# Editing a nanobody against a Pseudoalteromonas DUF3019 protein

The site on this DUF3019 domain-containing protein, from an unclassified Pseudoalteromonas, poses a mixed chemical problem. A loop of serines and glutamines lies beside strands where aromatic, acidic and basic side chains sit close together. A binder has to replace the water around these polar groups with suitable partners while finding nonpolar surface to bury.

Target: MTKIMKIKKINNKNIITSLIAMVILFSTKLYAEPNEAILTLEVDPEQCVSIVQGDDCYVDVKISWLSKKSHDYCLFTSQQSKPLQCWNNLAQGQLTKEFVSNENITFYLKRNPSKKIVAEEVLEMAWVYKNNGRSHASWRMF

Starting nanobody (VHH): EVQLVESGGGVVQPGGSLRLSCVASRITVEDHVMAWYRQTPGNQRDWLATILDDGHILYADSVKGRFTVSRDNAKNTVYLQMNSLRPEDTALYYCRDKDNGYWGQGTLVTVSS

Here is the predicted structure of the unmutated complex.
Amino acid sequence: MTKIMKIKKINNKNIITSLIAMVILFSTKLYAEPNEAILTLEVDPEQCVSIVQGDDCYVDVKISWLSKKSHDYCLFTSQQSKPLQCWNNLAQGQLTKEFVSNENITFYLKRNPSKKIVAEEVLEMAWVYKNNGRSHASWRMF
Amino acid sequence: EVQLVESGGGVVQPGGSLRLSCVASRITVEDHVMAWYRQTPGNQRDWLATILDDGHILYADSVKGRFTVSRDNAKNTVYLQMNSLRPEDTALYYCRDKDNGYWGQGTLVTVSS
């Protein structure tokens, strides 16, 4: 599985040398034509920012997925065993939902009947200030 | 009501290993999303690892490669194997049933020379 997670955490993969990065990304895109590499799962926004570390962050999240082939798919999170939504014989889907959390939420798209995870994305929780009484701002990403 | 009982904490030297256990009652751990957290004084609980009901496991970057989660469904138990322990791993360790939001009472791990 190509974990776009490393790439999505870092928009710097496309920093400046776009020609060189484009060549590498071209190779990666060609490599990604196999059916699992072409399934996209997007989480928008990718971060929820709270004022103080550990506070609940409230965010409306749009989760979208797209594949080349129609299958039965269900969307899950790392917060519970019950799926958020399932789609029957579709090649795309979308869900908008409010989340409240003080920890990262990982989203998984599973293909039925095998229940194989075919895509994974993270909503990251971030904060401006640490929770320990200190007055200086700090940023911490998992 | 659901009960989660952690055990296996103790004092260990840096570089050492411990295995924590979380025994559950009134739920079946195989059917729930279970997770490990830790807490140091004056701080909120930090997420460490999650095991999904289908057996997939997620780790926080801070423990990836050193900590391993497993479960024994026959014993209704989730484990946290902690290797290469460091003084900063000293904390109260909690098991959580994320489907229901229940926490255990915690088990203390102290890493010191």

Numbering is sequential along each chain, with no antibody scheme applied. Every structure and binding effect described here is a computed prediction, not a measurement.

At the start, the binder's CDR1 and CDR3 meet the target's S78–S81 loop, and CDR2 reaches across to target Y108, K110 and I117. Target E103 contacts the binder's framework Y37 and CDR3 residues R96 and K98. Each round edits the incumbent, the best design so far.

## Round 1: D53→T

In the D53→T variant, the predicted interaction with the target is strengthened. This CDR2 position rests against target S81 both before and after, so a new partner does not explain the gain. Threonine may simply be cheaper to shield from water than a charged aspartate. Elsewhere, binder K98 trades a hydrogen bond to the target's S78 backbone for one to Q79, and binder L58 leaves target Y108. T53 is carried forward.

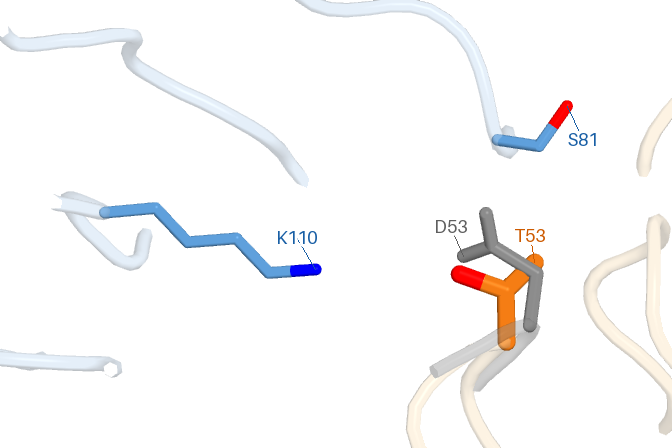
D53→T near target S81 and K110, with the old side chain in gray, the new one in orange and target residues in blue. Dashes in these pictures mark polar contacts in a single prediction; the text goes by what most predictions agree on, which may be fewer bonds.

## Round 2: H56→K

Here is the call for H56→K: predicted binding is down. In the incumbent, this CDR2 histidine lies against target I117 and hydrogen-bonds to E120. Lysine makes a salt bridge with E120 but gives up I117, and the charge pair apparently does not repay the lost ring contact. H56 stays.

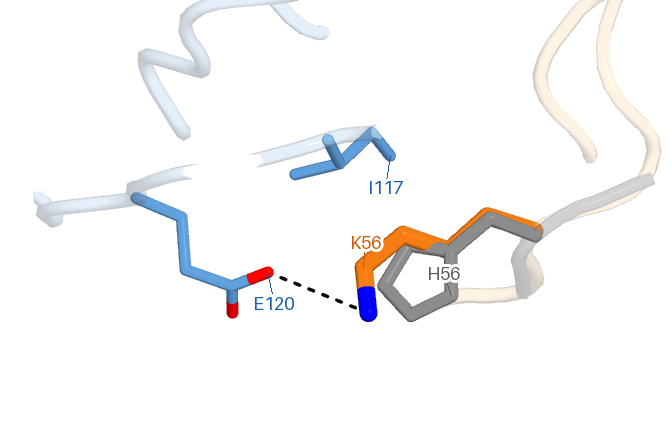
H56→K beside target I117 and E120.

## Round 3: T53→V

T53→V is predicted to be neutral for binding, relative to the incumbent. Valine has threonine's branched shape without the hydroxyl, and it sits against target S81 just as threonine does. The first gain therefore probably comes from shape or from shedding the charge. T53 stays.

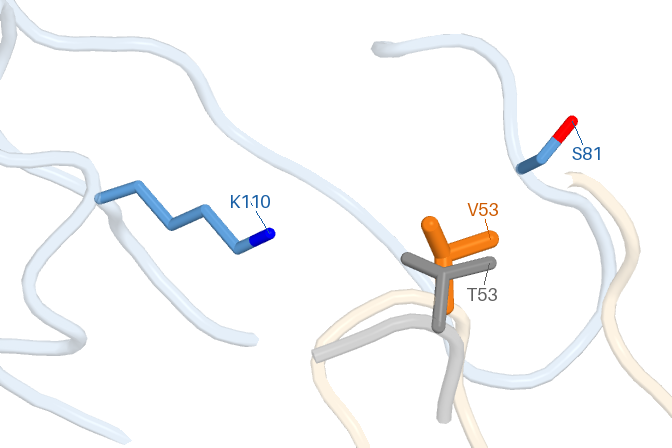
T53→V with target S81 and K110.

## Round 4: L58→I and R96→S

The binder with L58→I and R96→S is expected to roughly match the incumbent. In CDR2, isoleucine takes over leucine's contact with target T106. In CDR3, R96 only grazes target E103 in this incumbent, and serine has no lasting partner. Little changes at the interface, and neither edit is kept.

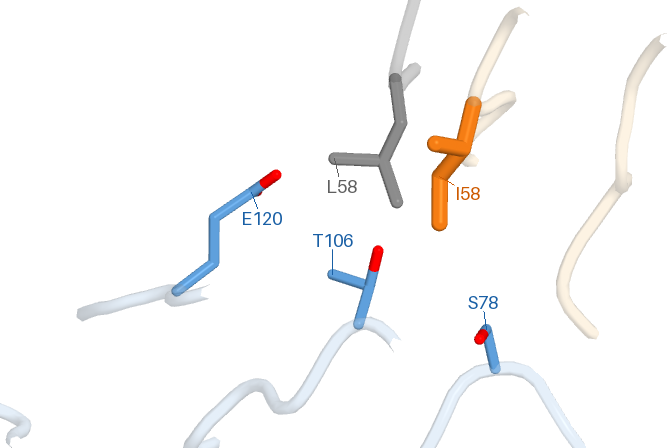
L58→I among target S78, T106 and E120.

## Round 5: D31→Y and L58→W

With D31→Y and L58→W, the modelled interaction is strengthened. Where leucine meets only target T106, tryptophan spreads over S78, T106, Y108 and E120 and hydrogen-bonds to E120. A broad ring with an NH donor plausibly suits this partly aromatic, partly acidic surface, although binder L52 loses its contact with S78.

In CDR1, D31 hardly reaches target S81, while Y31 forms a backbone hydrogen bond to it. Tryptophan makes the larger visible change, but the credit belongs to the pair. Both enter the incumbent.

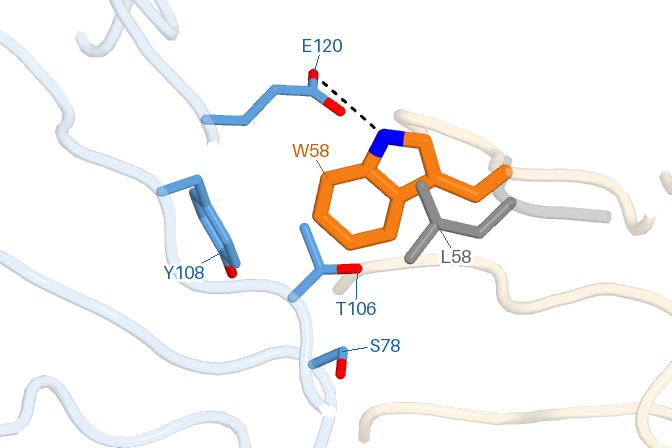
L58→W with target S78, T106, Y108 and E120.

## Round 6: V33→D

For V33→D, the call is that predicted binding falls sharply. The CDR1 valine nestles against target Q80 and S81, and with aspartate the complex has no reliable placement. A likely cause is the cost of burying a carboxylate where a small hydrophobic group fits, even though the neighbouring loop is polar. V33 stays.

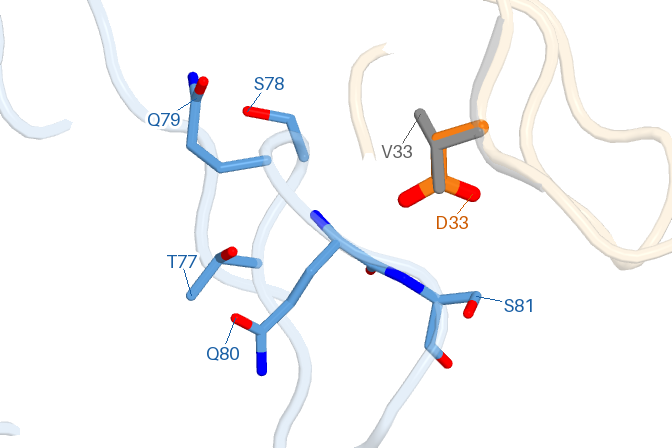
V33→D laid onto the earlier design's pose, beside target T77 through S81.

## Round 7: L52→I and W58→R

Together, L52→I and W58→R are likely neutral for binding in the model. Isoleucine keeps leucine's contact with target Y108. Arginine loses tryptophan's reach to S78 but still lies along T106 and Y108, hydrogen-bonds to T106 and forms a salt bridge with E120. Binder H56 also picks up Y108 and E120.

Arginine's flat, hydrogen-donating end seems able to do much of the indole's work in this setting. The incumbent is unchanged.

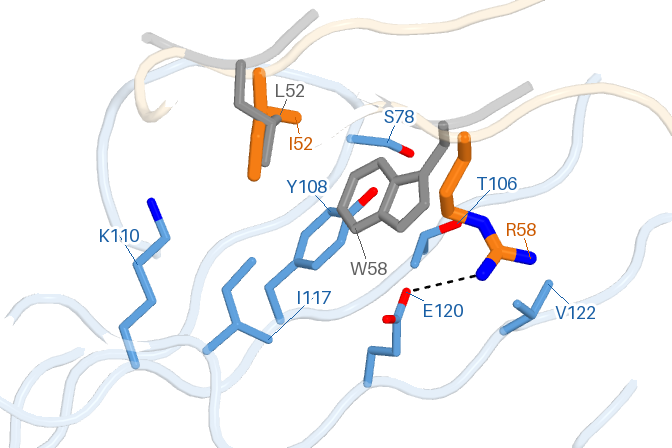
W58→R and L52→I near target S78, T106, Y108, K110, I117 and E120.

## Round 8: R96→N and K98→T

The binder with R96→N and K98→T is predicted to fall far short of the incumbent. Both original CDR3 residues form salt bridges with target E103 here, and K98 also lies against Q79 and hydrogen-bonds to it. With short, neutral replacements, no dependable pose emerges.

Loss of the positive charge facing E103 is the natural explanation. The tolerance of serine at 96 in round 4 points toward K98, but this round cannot separate the two. Both edits are dropped.

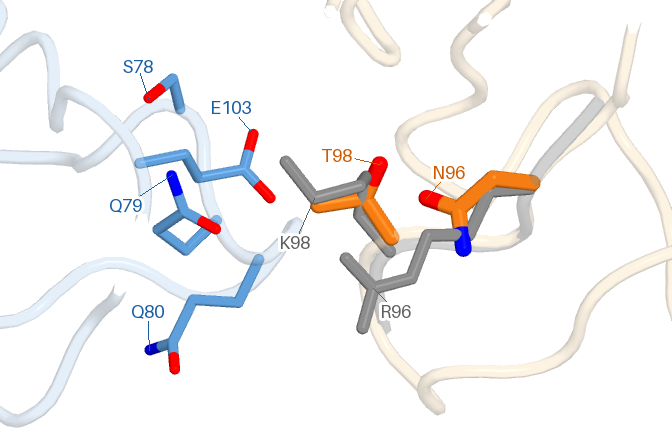
K98→T and R96→N laid onto the earlier design's pose, with target S78, Q79, Q80 and E103.

## Round 9: D99→T

In the D99→T variant, the computed interaction is greatly weakened. This CDR3 aspartate sits against target Q80 and S81 and hydrogen-bonds to both the backbone and the side chain of S81. The threonine variant cannot be placed with confidence. A lone hydroxyl probably cannot reproduce the carboxylate's hold on the loop, so the swap that helps at 53 does not transfer. D99 stays.

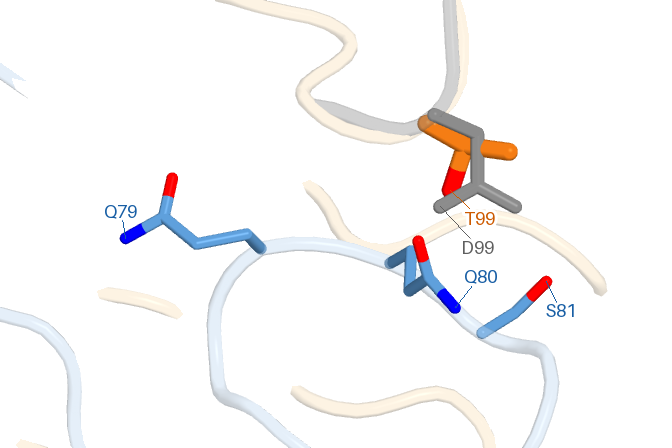
D99→T laid onto the earlier design's pose, next to target Q79, Q80 and S81.

## Round 10: L52→N and D54→W

The call for L52→N with D54→W is that predicted binding is up. At CDR2 position 54, a salt bridge with target K110 gives way to a tryptophan lying across Y108, K110, K115 and I117. Lysines have long hydrocarbon stems, so a basic patch can also make a good bed for an aromatic ring.

At 52, asparagine replaces leucine's nonpolar contact with Y108 by a hydrogen bond. Binder W58 gains target I117 and packs less against E120, while keeping its hydrogen bond there. Neither edit is tested alone, and both are carried forward.

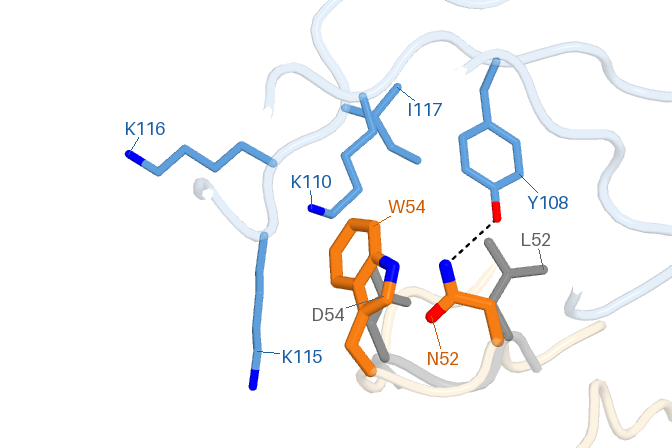
D54→W and L52→N with target Y108, K110, K115, K116 and I117.

## Round 11: N52→M and W54→Q

N52→M with W54→Q is predicted to be strongly detrimental. Methionine touches target S78 and Y108 but loses the hydrogen bond to Y108. Glutamine offers only a hydrogen bond to K110 in place of tryptophan's broad coverage. The pose shifts, bringing the binder's framework W47 against target E103. The lost aromatic surface is a plausible cause, though methionine may contribute. N52 and W54 stay.

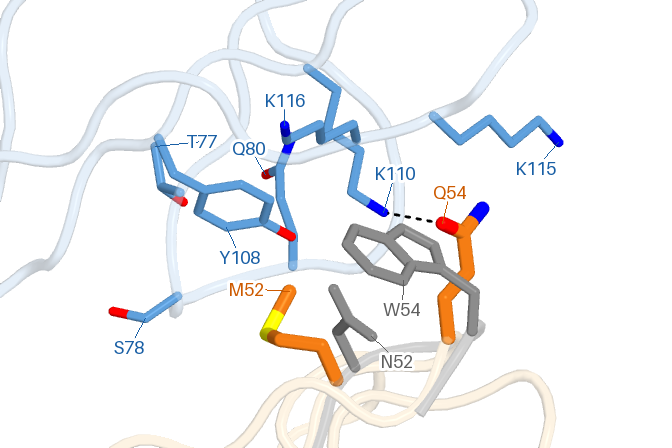
W54→Q and N52→M near target S78, Y108, K110, K115 and K116.

## Round 12: Y31→I and D99→S

The binder with Y31→I and D99→S is expected to underperform the incumbent by a wide margin. Y31 now only brushes target S81, whereas D99 still holds it through hydrogen bonds, and the variant finds no trustworthy pose. The result echoes round 9 and suggests again that a hydroxyl cannot replace this carboxylate, although an effect of I31 is not excluded. Neither edit is kept.

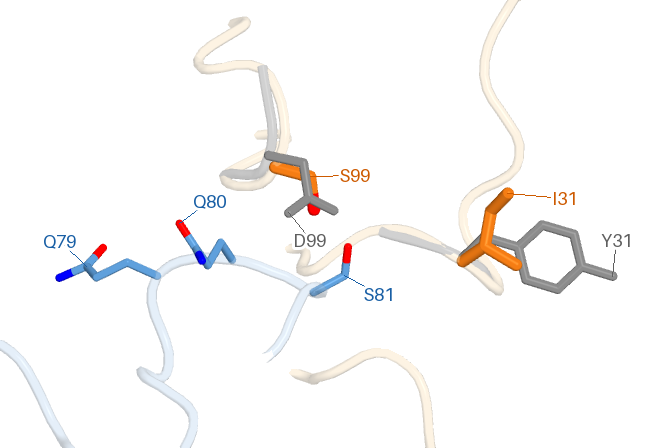
D99→S and Y31→I laid onto the earlier design's pose, with target Q79, Q80 and S81.

## Round 13: W54→D and W58→R

With W54→D and W58→R, the predicted interaction is severely weakened. The edits remove both rings that cover target Y108 and I117, along with their reach to K110, K115, S78 and T106. No convincing pose remains.

Yet D54 and R58 coexist in the round 7 variant, which holds its pose and differs only in having isoleucine at 52. This suggests that N52 depends on the neighbouring tryptophans, and that without them a hydrophobic residue is needed against Y108. The incumbent stands.

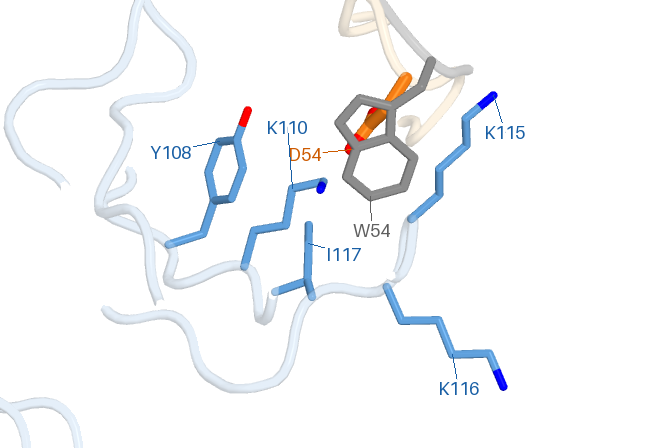
W54→D laid onto the earlier design's pose, beside target Y108, K110, K115, K116 and I117.

## Round 14: Y31→T and V33→N

For Y31→T with V33→N, the call is a steep drop in predicted binding. The CDR1 edits replace Y31, marginal at target S81, and V33, seated against Q80 and S81, and leave the binding mode uncertain. Taken with round 6, this suggests that 33 dislikes a polar side chain even without a charge, though T31 may share the responsibility. Both edits are dropped.

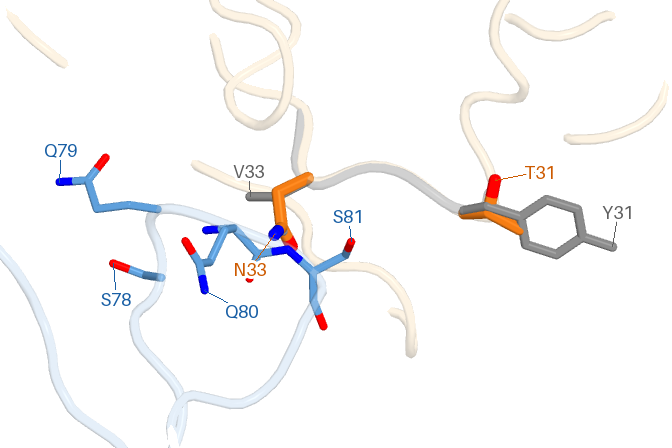
V33→N and Y31→T laid onto the earlier design's pose, with target S78 through S81.

## Round 15: T50→I

T50→I is likely, by the model, to be highly detrimental to binding. This CDR2 threonine makes only glancing contact with target S78, yet the isoleucine variant has no well-defined pose. The contacts do not explain so large an effect, and crowding or a changed CDR2 shape is only a guess. T50 stays.

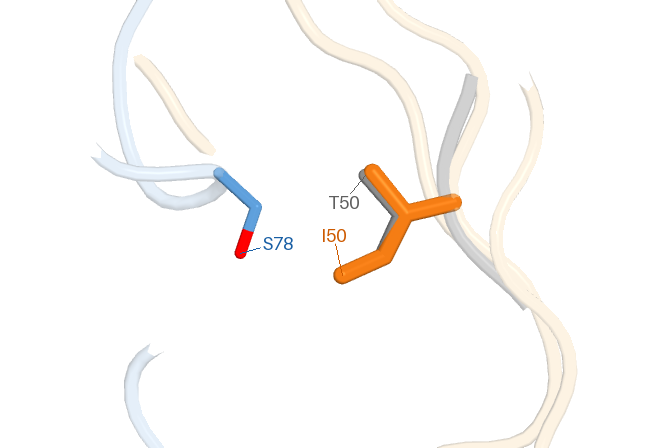
T50→I laid onto the earlier design's pose, near target S78.

## The final design and what the target asks for

The best design is the one from round 10, carrying D31→Y, L52→N, D53→T, D54→W and L58→W. It is predicted to bind far better than the start, with a confidently modelled interface.

Final nanobody: EVQLVESGGGVVQPGGSLRLSCVASRITVEYHVMAWYRQTPGNQRDWLATINTWGHIWYADSVKGRFTVSRDNAKNTVYLQMNSLRPEDTALYYCRDKDNGYWGQGTLVTVSS

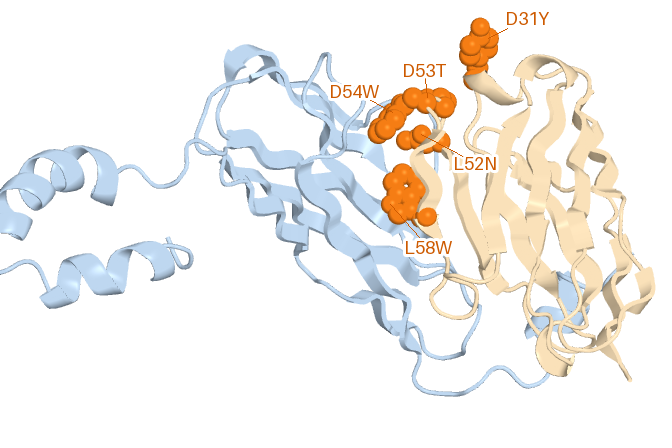
The whole final complex, with the target in pale blue, the binder in pale orange and side chains that differ from the start as orange spheres.

Over the target's Y108 and its neighbours, the predictions favor broad aromatic coverage from CDR2. Binder W54 covers the K110 and K115 side, W58 reaches T106 and hydrogen-bonds to E120, and H56 rests on I117. Binder N52 hydrogen-bonds to Y108, but is supported only alongside both tryptophans.

At the target's Q79–S81 loop, they favor a small hydrophobic residue at binder 33, a neutral branched one at 53 and aspartate at 99. Facing target E103, they favor keeping positive charge in CDR3, probably K98 above all, with R96 and framework Y37 alongside. The role of Y31 remains unresolved.

The predictions argue against polar residues at 33, a hydroxyl in place of D99, isoleucine at 50 and neutralizing 96 and 98 together. They also discourage giving up ring contacts in CDR2 merely to place a charge opposite a target charge, a trade that at best breaks even here.